Replacements in a minibinder against an alpha/beta hydrolase fold-3 protein

The target is an alpha/beta hydrolase fold-3 domain-containing protein.

Target sequence: MASEHLPSLDFDPELSAILPLLPLPKGLTVEMLPALRQATSQATHAESTIAGRPIRHREIDIDGPNGKITLSILEKIDSTIQKNRPGFYYIHGGGRILGNRFSGLETVLEWVEKLDAVCISVEYRLAPEFQGTSAVEECYKGLEWIGEKFDQLGIDPAKLMIAGQSSGGGLAAGIALLTRDRKGPLLSAQLLMCPQLDDQNNTVSSRQFLHRGIWNGKDNALGWQCVLGGSNEVSPYLSPSRATDLTGLPPAYIDVGSAEVFRDEDVKYATRLWESGVQTELHVWSGGYHVFDMMAPSSELARKAIAARTAWVVKLLS

Starting minibinder: DKIPYFTEDEQKKIKKVFGELFDKLSKGPLSDEEIKEEIRVSVGIDDVDAIYYLFKLFMAYVAVF

Predicted structure:
Amino acid sequence: MASEHLPSLDFDPELSAILPLLPLPKGLTVEMLPALRQATSQATHAESTIAGRPIRHREIDIDGPNGKITLSILEKIDSTIQKNRPGFYYIHGGGRILGNRFSGLETVLEWVEKLDAVCISVEYRLAPEFQGTSAVEECYKGLEWIGEKFDQLGIDPAKLMIAGQSSGGGLAAGIALLTRDRKGPLLSAQLLMCPQLDDQNNTVSSRQFLHRGIWNGKDNALGWQCVLGGSNEVSPYLSPSRATDLTGLPPAYIDVGSAEVFRDEDVKYATRLWESGVQTELHVWSGGYHVFDMMAPSSELARKAIAARTAWVVKLLS
Amino acid sequence: DKIPYFTEDEQKKIKKVFGELFDKLSKGPLSDEEIKEEIRVSVGIDDVDAIYYLFKLFMAYVAVF
Repeated sequence: MASEHLPSLDFDPELSAILPLLPLPKGLTVEMLPALRQATSQATHAESTIAGRPIRHREIDIDGPNGKITLSILEKIDSTIQKNRPGFYYIHGGGRILGNRFSGLETVLEWVEKLDAVCISVEYRLAPEFQGTSAVEECYKGLEWIGEKFDQLGIDPAKLMIAGQSSGGGLAAGIALLTRDRKGPLLSAQLLMCPQLDDQNNTVSSRQFLHRGIWNGKDNALGWQCVLGGSNEVSPYLSPSRATDLTGLPPAYIDVGSAEVFRDEDVKYATRLWESGVQTELHVWSGGYHVFDMMAPSSELARKAIAARTAWVVKLLS
Repeated sequence: DKIPYFTEDEQKKIKKVFGELFDKLSKGPLSDEEIKEEIRVSVGIDDVDAIYYLFKLFMAYVAVF
């Protein structure tokens, strides 16, 4: 069915007010990536992200399949317990072609403060330079390192949550599958915020938002092309929707806007998690576009979405 | 804490200066003062701090698409 026959959905009015201000390209191209990455590195780094919060940041390098991988470790300066704390393993978004370990981290830092938790964020290599399962394998090395260092990190091994937004949510879901299958470190929960789960990019929502919103269907097609490089073989660890067995995965939280490409694939994944006996909370925020909580954090919809995530995180890690 | 409402003319000016600032940042660093001054000159309204805040949010989001 041609896309001109699909019904349209409106964006939430508060969120819609932001869009005319954004100089978004008509179509994302590979040639734009160096400029986008440089602008991101200038705007999004440890200092700008911590932004005066009482949070200590330290870095370590670990060995990975493509060379050294940097992990950032973030925790309260004045932690009262110092051990057996909740842990977050955070996987940043950016279509696997953009972003750095500080991208989107602000909400997790709120939970670091609230719960006296330890956050580890990984700097994984990006496509198209590093394609296929490269990113998920690098992130898995980070998880293995965390699993070897619980005592040194002061993390309760029963309270390690993996969290990711957008493609970072897809990577987080893939890592949950991978650690299950490799009998690696256990995850107590997976927090999947508007996750990118399906390389096929062929849902009704992907067509409804082919040209509209943030990370539209054409952007999503480019992102997957960069990651796949023309390969016809797609690992479920790269594209979690392709996994045939979701049993034994940790409890999940999935949210997504109703007005974005990822709506249908995220609802389907949540449904399949329930069918497999995995307890899952799902929110579909009416009128939300991709990453609306980050684009319009003062909006009512964003405040509700952040509050719902926070309530679930507190419940799971208390 | 409200999302500001701008006229269509203001929206066009804001979008233009955001594009110009993005292009400059893709080539080298800018100070916060340089960013605010360019906003003030290009848009010509008193809401420089609010527009600067929106620019910082936009730049943070380029990384999470």

Every gain, loss or lack of change described here is a computational estimate, and the structures too are computed rather than measured.

The first design is p.Asp1Gly, at the binder's N-terminus, where the aspartate hydrogen-bonds through its backbone to target Ser298. Neither the variant nor the parent sequence, the best so far, is predicted to bind better. Glycine keeps the bond, which needs no side chain, and that probably explains the tie. Only improvements are carried forward, so Asp1 stays.

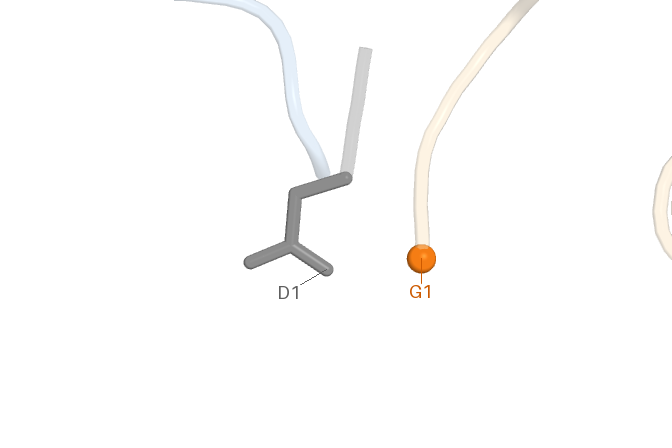
The p.Asp1Gly site, with the old binder laid onto the new pose, the old side chain gray and the new residue orange; target residues, blue in close-ups, are too distant to appear. Each close-up shows one of several predicted models, with close polar atoms joined by dashes; the discussion ignores those that don't recur across predictions.

In helix 1, p.Lys27Gln replaces a lysine that only grazes target Gln38. When it is modeled, the complex is essentially unaffected. The glutamine finds no lasting partner, suggesting that this peripheral charge contributes little.

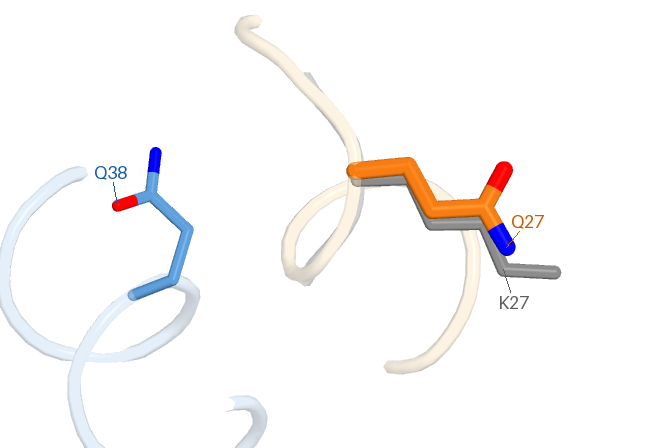
The p.Lys27Gln replacement beside target Gln38.

Earlier in that helix, p.Ile14Lys replaces an isoleucine resting against target Leu21. Given this replacement, the model expects diminished binding, and Ile14 stays. The variant cannot be placed reliably on the target, so there are no new contacts to read. A likely cause is that a charged, flexible lysine makes a poor partner for leucine, since burying a charge means stripping away its water.

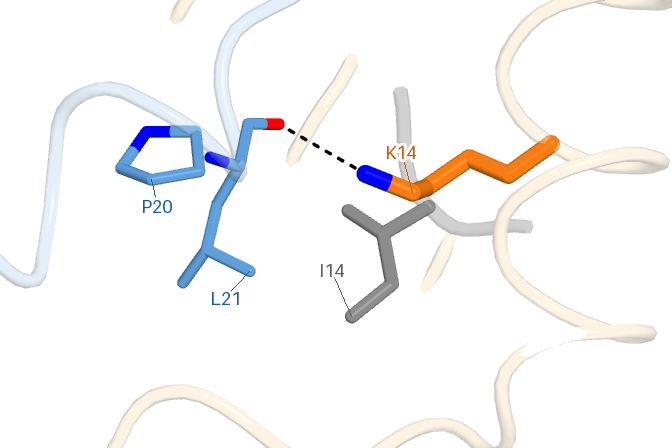
The p.Ile14Lys replacement with target Pro20 and Leu21.

In the binder's N-terminal loop, p.Ile3Gln changes a residue that touches target Glu14, Ile18 and Ser299. The replacement is predicted to be binding-neutral. Glutamine retains only the Glu14 contact, and binder Asp1 loses its bond to target Ser298, so the lost interactions appear dispensable.

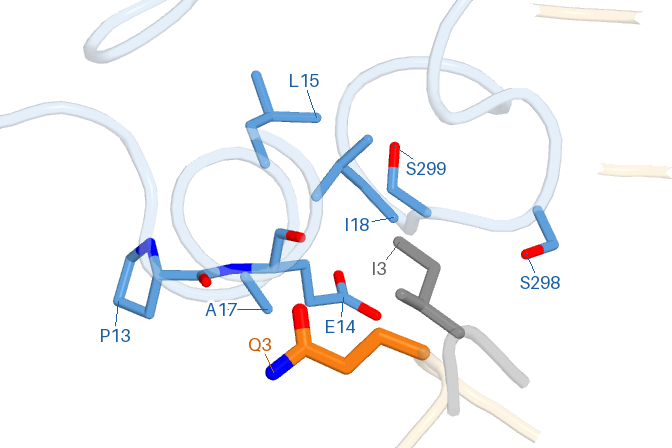
The p.Ile3Gln replacement amid target residues including Glu14, Ile18, Ser298 and Ser299.

The p.Leu57Val design shortens a helix 3 side chain lying against target Pro297. Of the two, parent sequence and variant, neither is the better predicted binder. Valine meets target Met295 instead, while binder Tyr61 picks up target Leu24. This looks like an even exchange of nonpolar contacts.

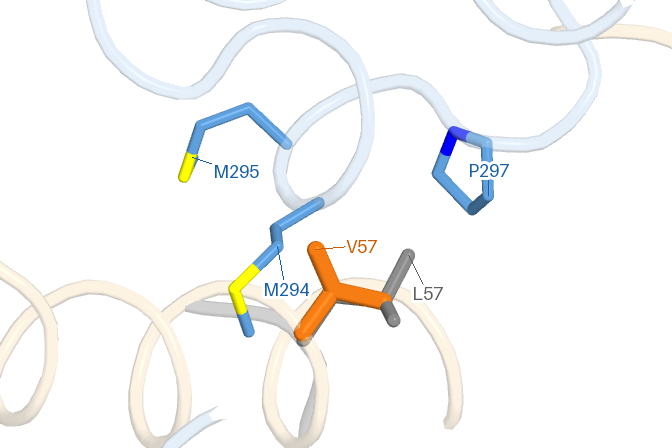
The p.Leu57Val replacement with target Met294, Met295 and Pro297.

With p.Lys2Glu, the charge reverses at a loop position that just brushes target Ser298. The modeled complex is about as stable as before. Glutamate remains equally marginal, which may be why its charge hardly matters. Elsewhere, binder Tyr61 gains contact with target Gly104 and a hydrogen bond to Glu106, and binder Ala63 reaches target Leu98, without evident benefit.

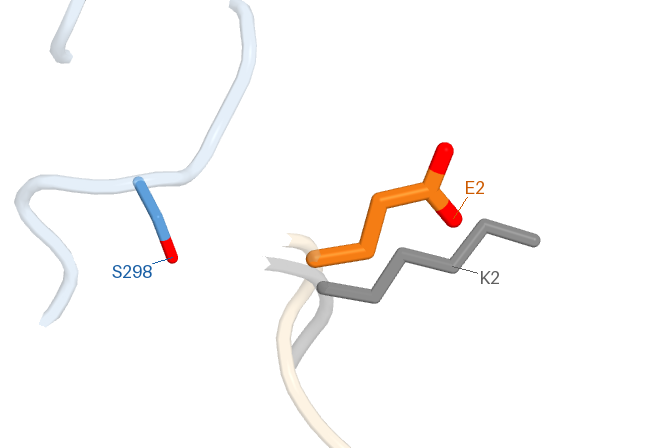
The p.Lys2Glu replacement near target Ser298.

At the end of helix 3, p.Val64Ile enlarges a valine seated against target Gly93, Ser103 and Met294. The model expects binding to be unaltered. Isoleucine touches target Ser103, Gly104 and Met294 and forms a main-chain hydrogen bond with Gly94. The site seems to accommodate the extra carbon without rewarding it.

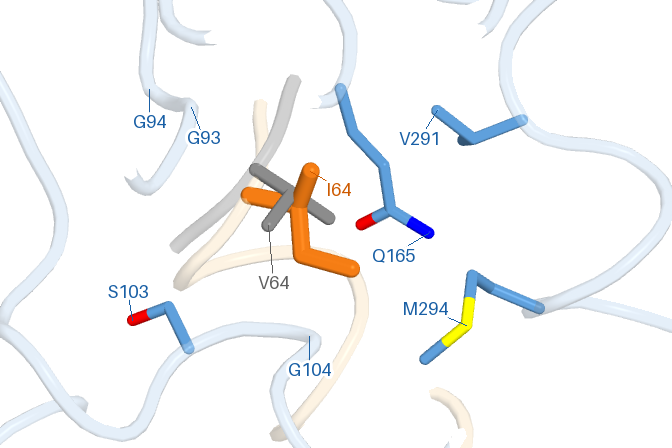
The p.Val64Ile replacement among target residues including Gly93, Gly94, Ser103, Gly104 and Met294.

Back in the N-terminal loop, p.Phe6Met removes a ring that leans on target Leu21. Computationally, the change is neutral for binding. Methionine covers the same leucine, so a nonpolar side chain seems sufficient here, aromatic or not.

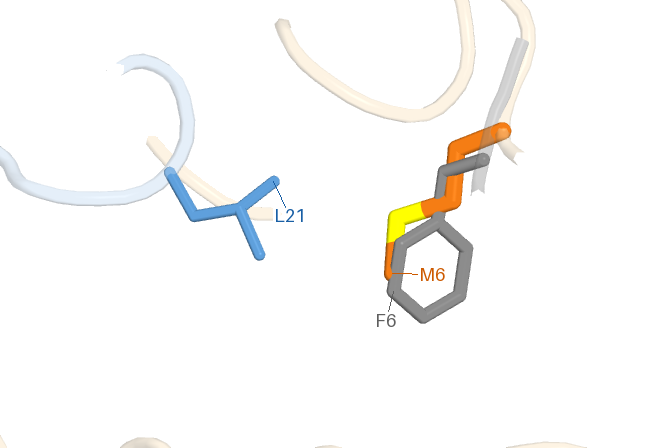
The p.Phe6Met replacement beside target Leu21.

The p.Phe18Tyr design adds a hydroxyl to the helix 1 ring that sits on target Pro23. Neither it nor the parent sequence comes out ahead in predicted binding. Tyrosine preserves the ring-on-proline contact, plausibly the feature that counts. Among other shifts, binder Leu30 gains a backbone hydrogen bond to target Gln42, and binder Lys15 leaves target Leu21 and Leu22.

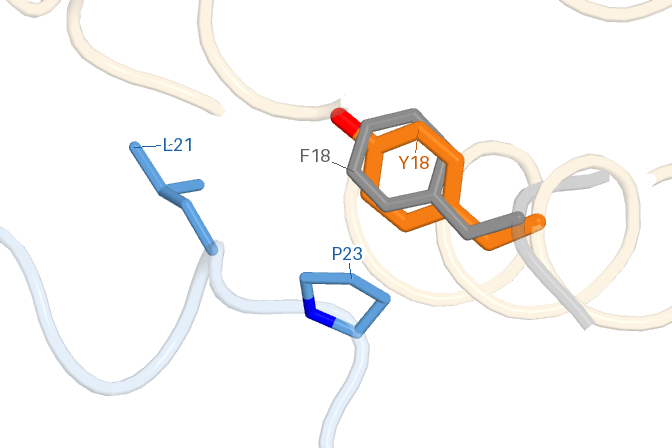
The p.Phe18Tyr replacement with target Leu21 and Pro23, the old binder superimposed on the new pose.

Also in helix 1, p.Lys15Glu replaces a lysine lying along target Leu21, Leu22 and Pro23. On modeling, the stability of the complex hardly moves. Glutamate only skims target Pro20 and Pro25, and a few contacts elsewhere lapse. Binder Phe58, however, gains target Ile18 and Leu21, and the backbone of binder Leu30 bonds to target Gln42, which may compensate.

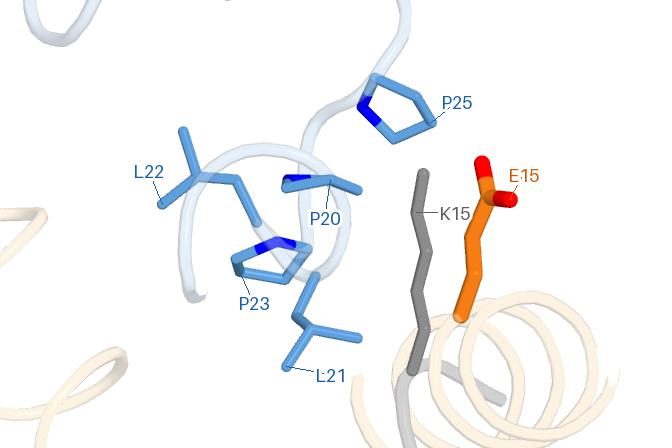
The p.Lys15Glu replacement with target Pro20, Leu21, Leu22, Pro23 and Pro25.

Still working from the starting sequence, p.Pro4Tyr replaces a loop proline that has no persistent contact with the target. Here the model expects improved binding, and the variant becomes the parent sequence. Tyrosine makes no lasting contact either. The backbone of binder Ala63 gains a hydrogen bond to target Ser103, while binder Asp1 and Ile3 let go of target Ser298 and Ile18, respectively. These contacts do not explain the gain; releasing proline's backbone constraint may let the loop settle differently.

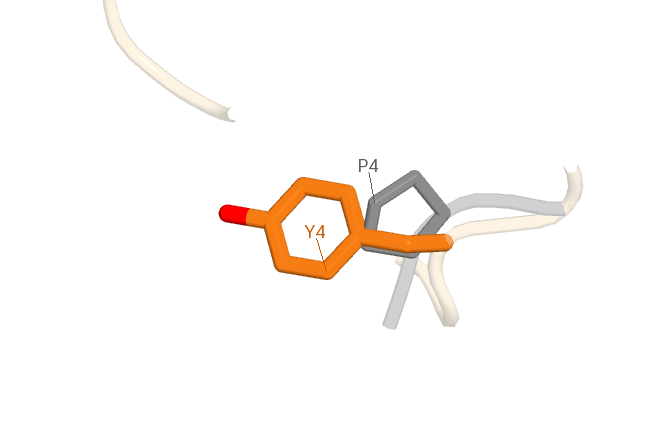
The p.Pro4Tyr replacement, with no target residue near enough to be drawn.

On this new background, p.Phe65Leu changes the C-terminal residue, whose ring lies against target Leu98 and Trp215. It is binding-neutral in the prediction, so Phe65 stays. Leucine keeps both partners, and its backbone hydrogen-bonds to target Gly94 and Ser166. An aliphatic side chain apparently serves about as well as the ring.

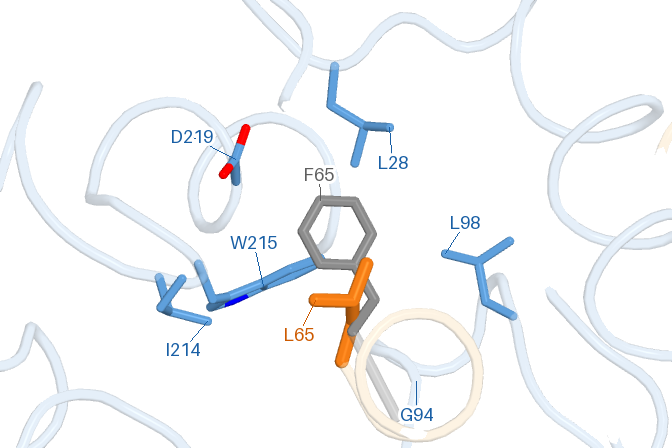
The p.Phe65Leu replacement with target residues including Gly94, Leu98 and Trp215.

The p.Phe22Gln design puts an amide in helix 1 where a ring contacts target Leu36 and Ala39. Of the two, the variant is the better predicted binder, and it becomes the parent sequence, retaining Tyr4. Glutamine scarcely reaches either residue. Binder Leu25 gains target Gln42, while binder Ala63 and Val64 lose backbone bonds to target Ser103 and Gly94. The contacts offer no clear explanation, though removing a bulky ring might let the helix seat more comfortably.

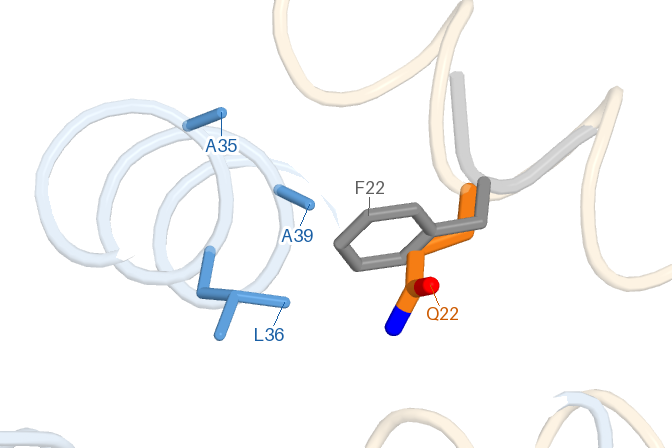
The p.Phe22Gln replacement facing target Ala35, Leu36 and Ala39.

With p.Ile3Asn we return to the loop isoleucine, which in the current parent sequence touches just target Glu14. When this is modeled, the complex is greatly stabilized, and the replacement is kept. Asparagine hydrogen-bonds to Glu14 and the pose shifts: binder Leu57 leaves target Pro297 for Ile18, Leu21 and Leu22, as binder Leu54 gives up Ile18 and Leu21. The new bond and the reseating may both contribute. Polarity alone seems insufficient, since glutamine here is neutral. The shorter amide may have better geometry, but glutamine was tried without Tyr4 and Gln22, so the background could matter too.

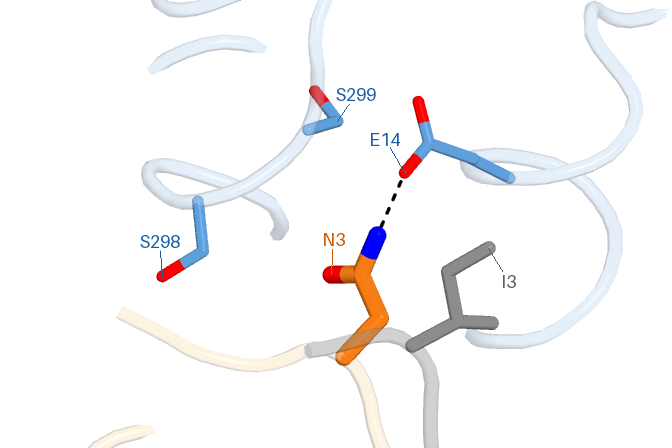
The p.Ile3Asn replacement with target Glu14, Ser298 and Ser299.

The best design overall, predicted to bind far better than the start, is p.Ile3Asn + p.Pro4Tyr + p.Phe22Gln: DKNYYFTEDEQKKIKKVFGELQDKLSKGPLSDEEIKEEIRVSVGIDDVDAIYYLFKLFMAYVAVF

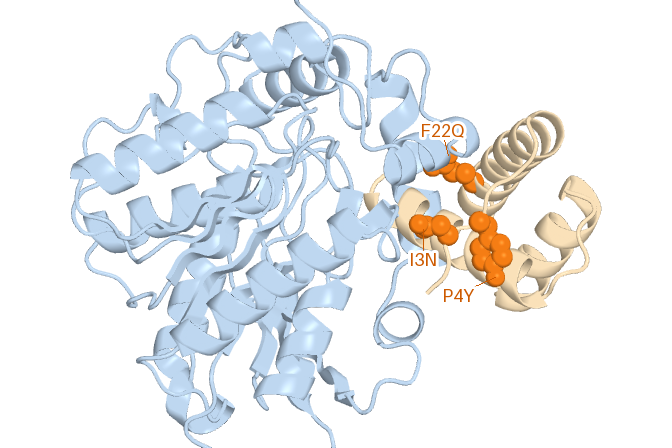
The whole final complex, with the target pale blue, the binder pale orange and the side chains from p.Ile3Asn + p.Pro4Tyr + p.Phe22Gln as orange spheres.

The predictions favor a binder that covers the target's nonpolar stretch from Ile18 to Pro25. Binder Phe6, Gln11, Ile14, Lys15 and Leu57 gather around target Leu21, while the rings of binder Phe18 and Tyr61 meet target Pro23, with Tyr61 also bonding to its backbone. Binder Leu25, Met59 and Val62 cover the target helix around Ala39 and Ala43, and binder Val64 and Phe65 reach target Met294 and Trp215, respectively. Several of these positions are untested, so their roles rest on modeled contacts alone.

Conservative replacements at binder positions 6, 18, 57, 64 and 65 are tolerated without predicted gain, as are charge reversals at 2 and 15. The favored choices are a short amide at 3 that can bond to target Glu14, tyrosine over proline at 4, and glutamine over phenylalanine at 22. The predictions argue against putting lysine at the nonpolar position 14, and against assuming that an added contact means tighter binding.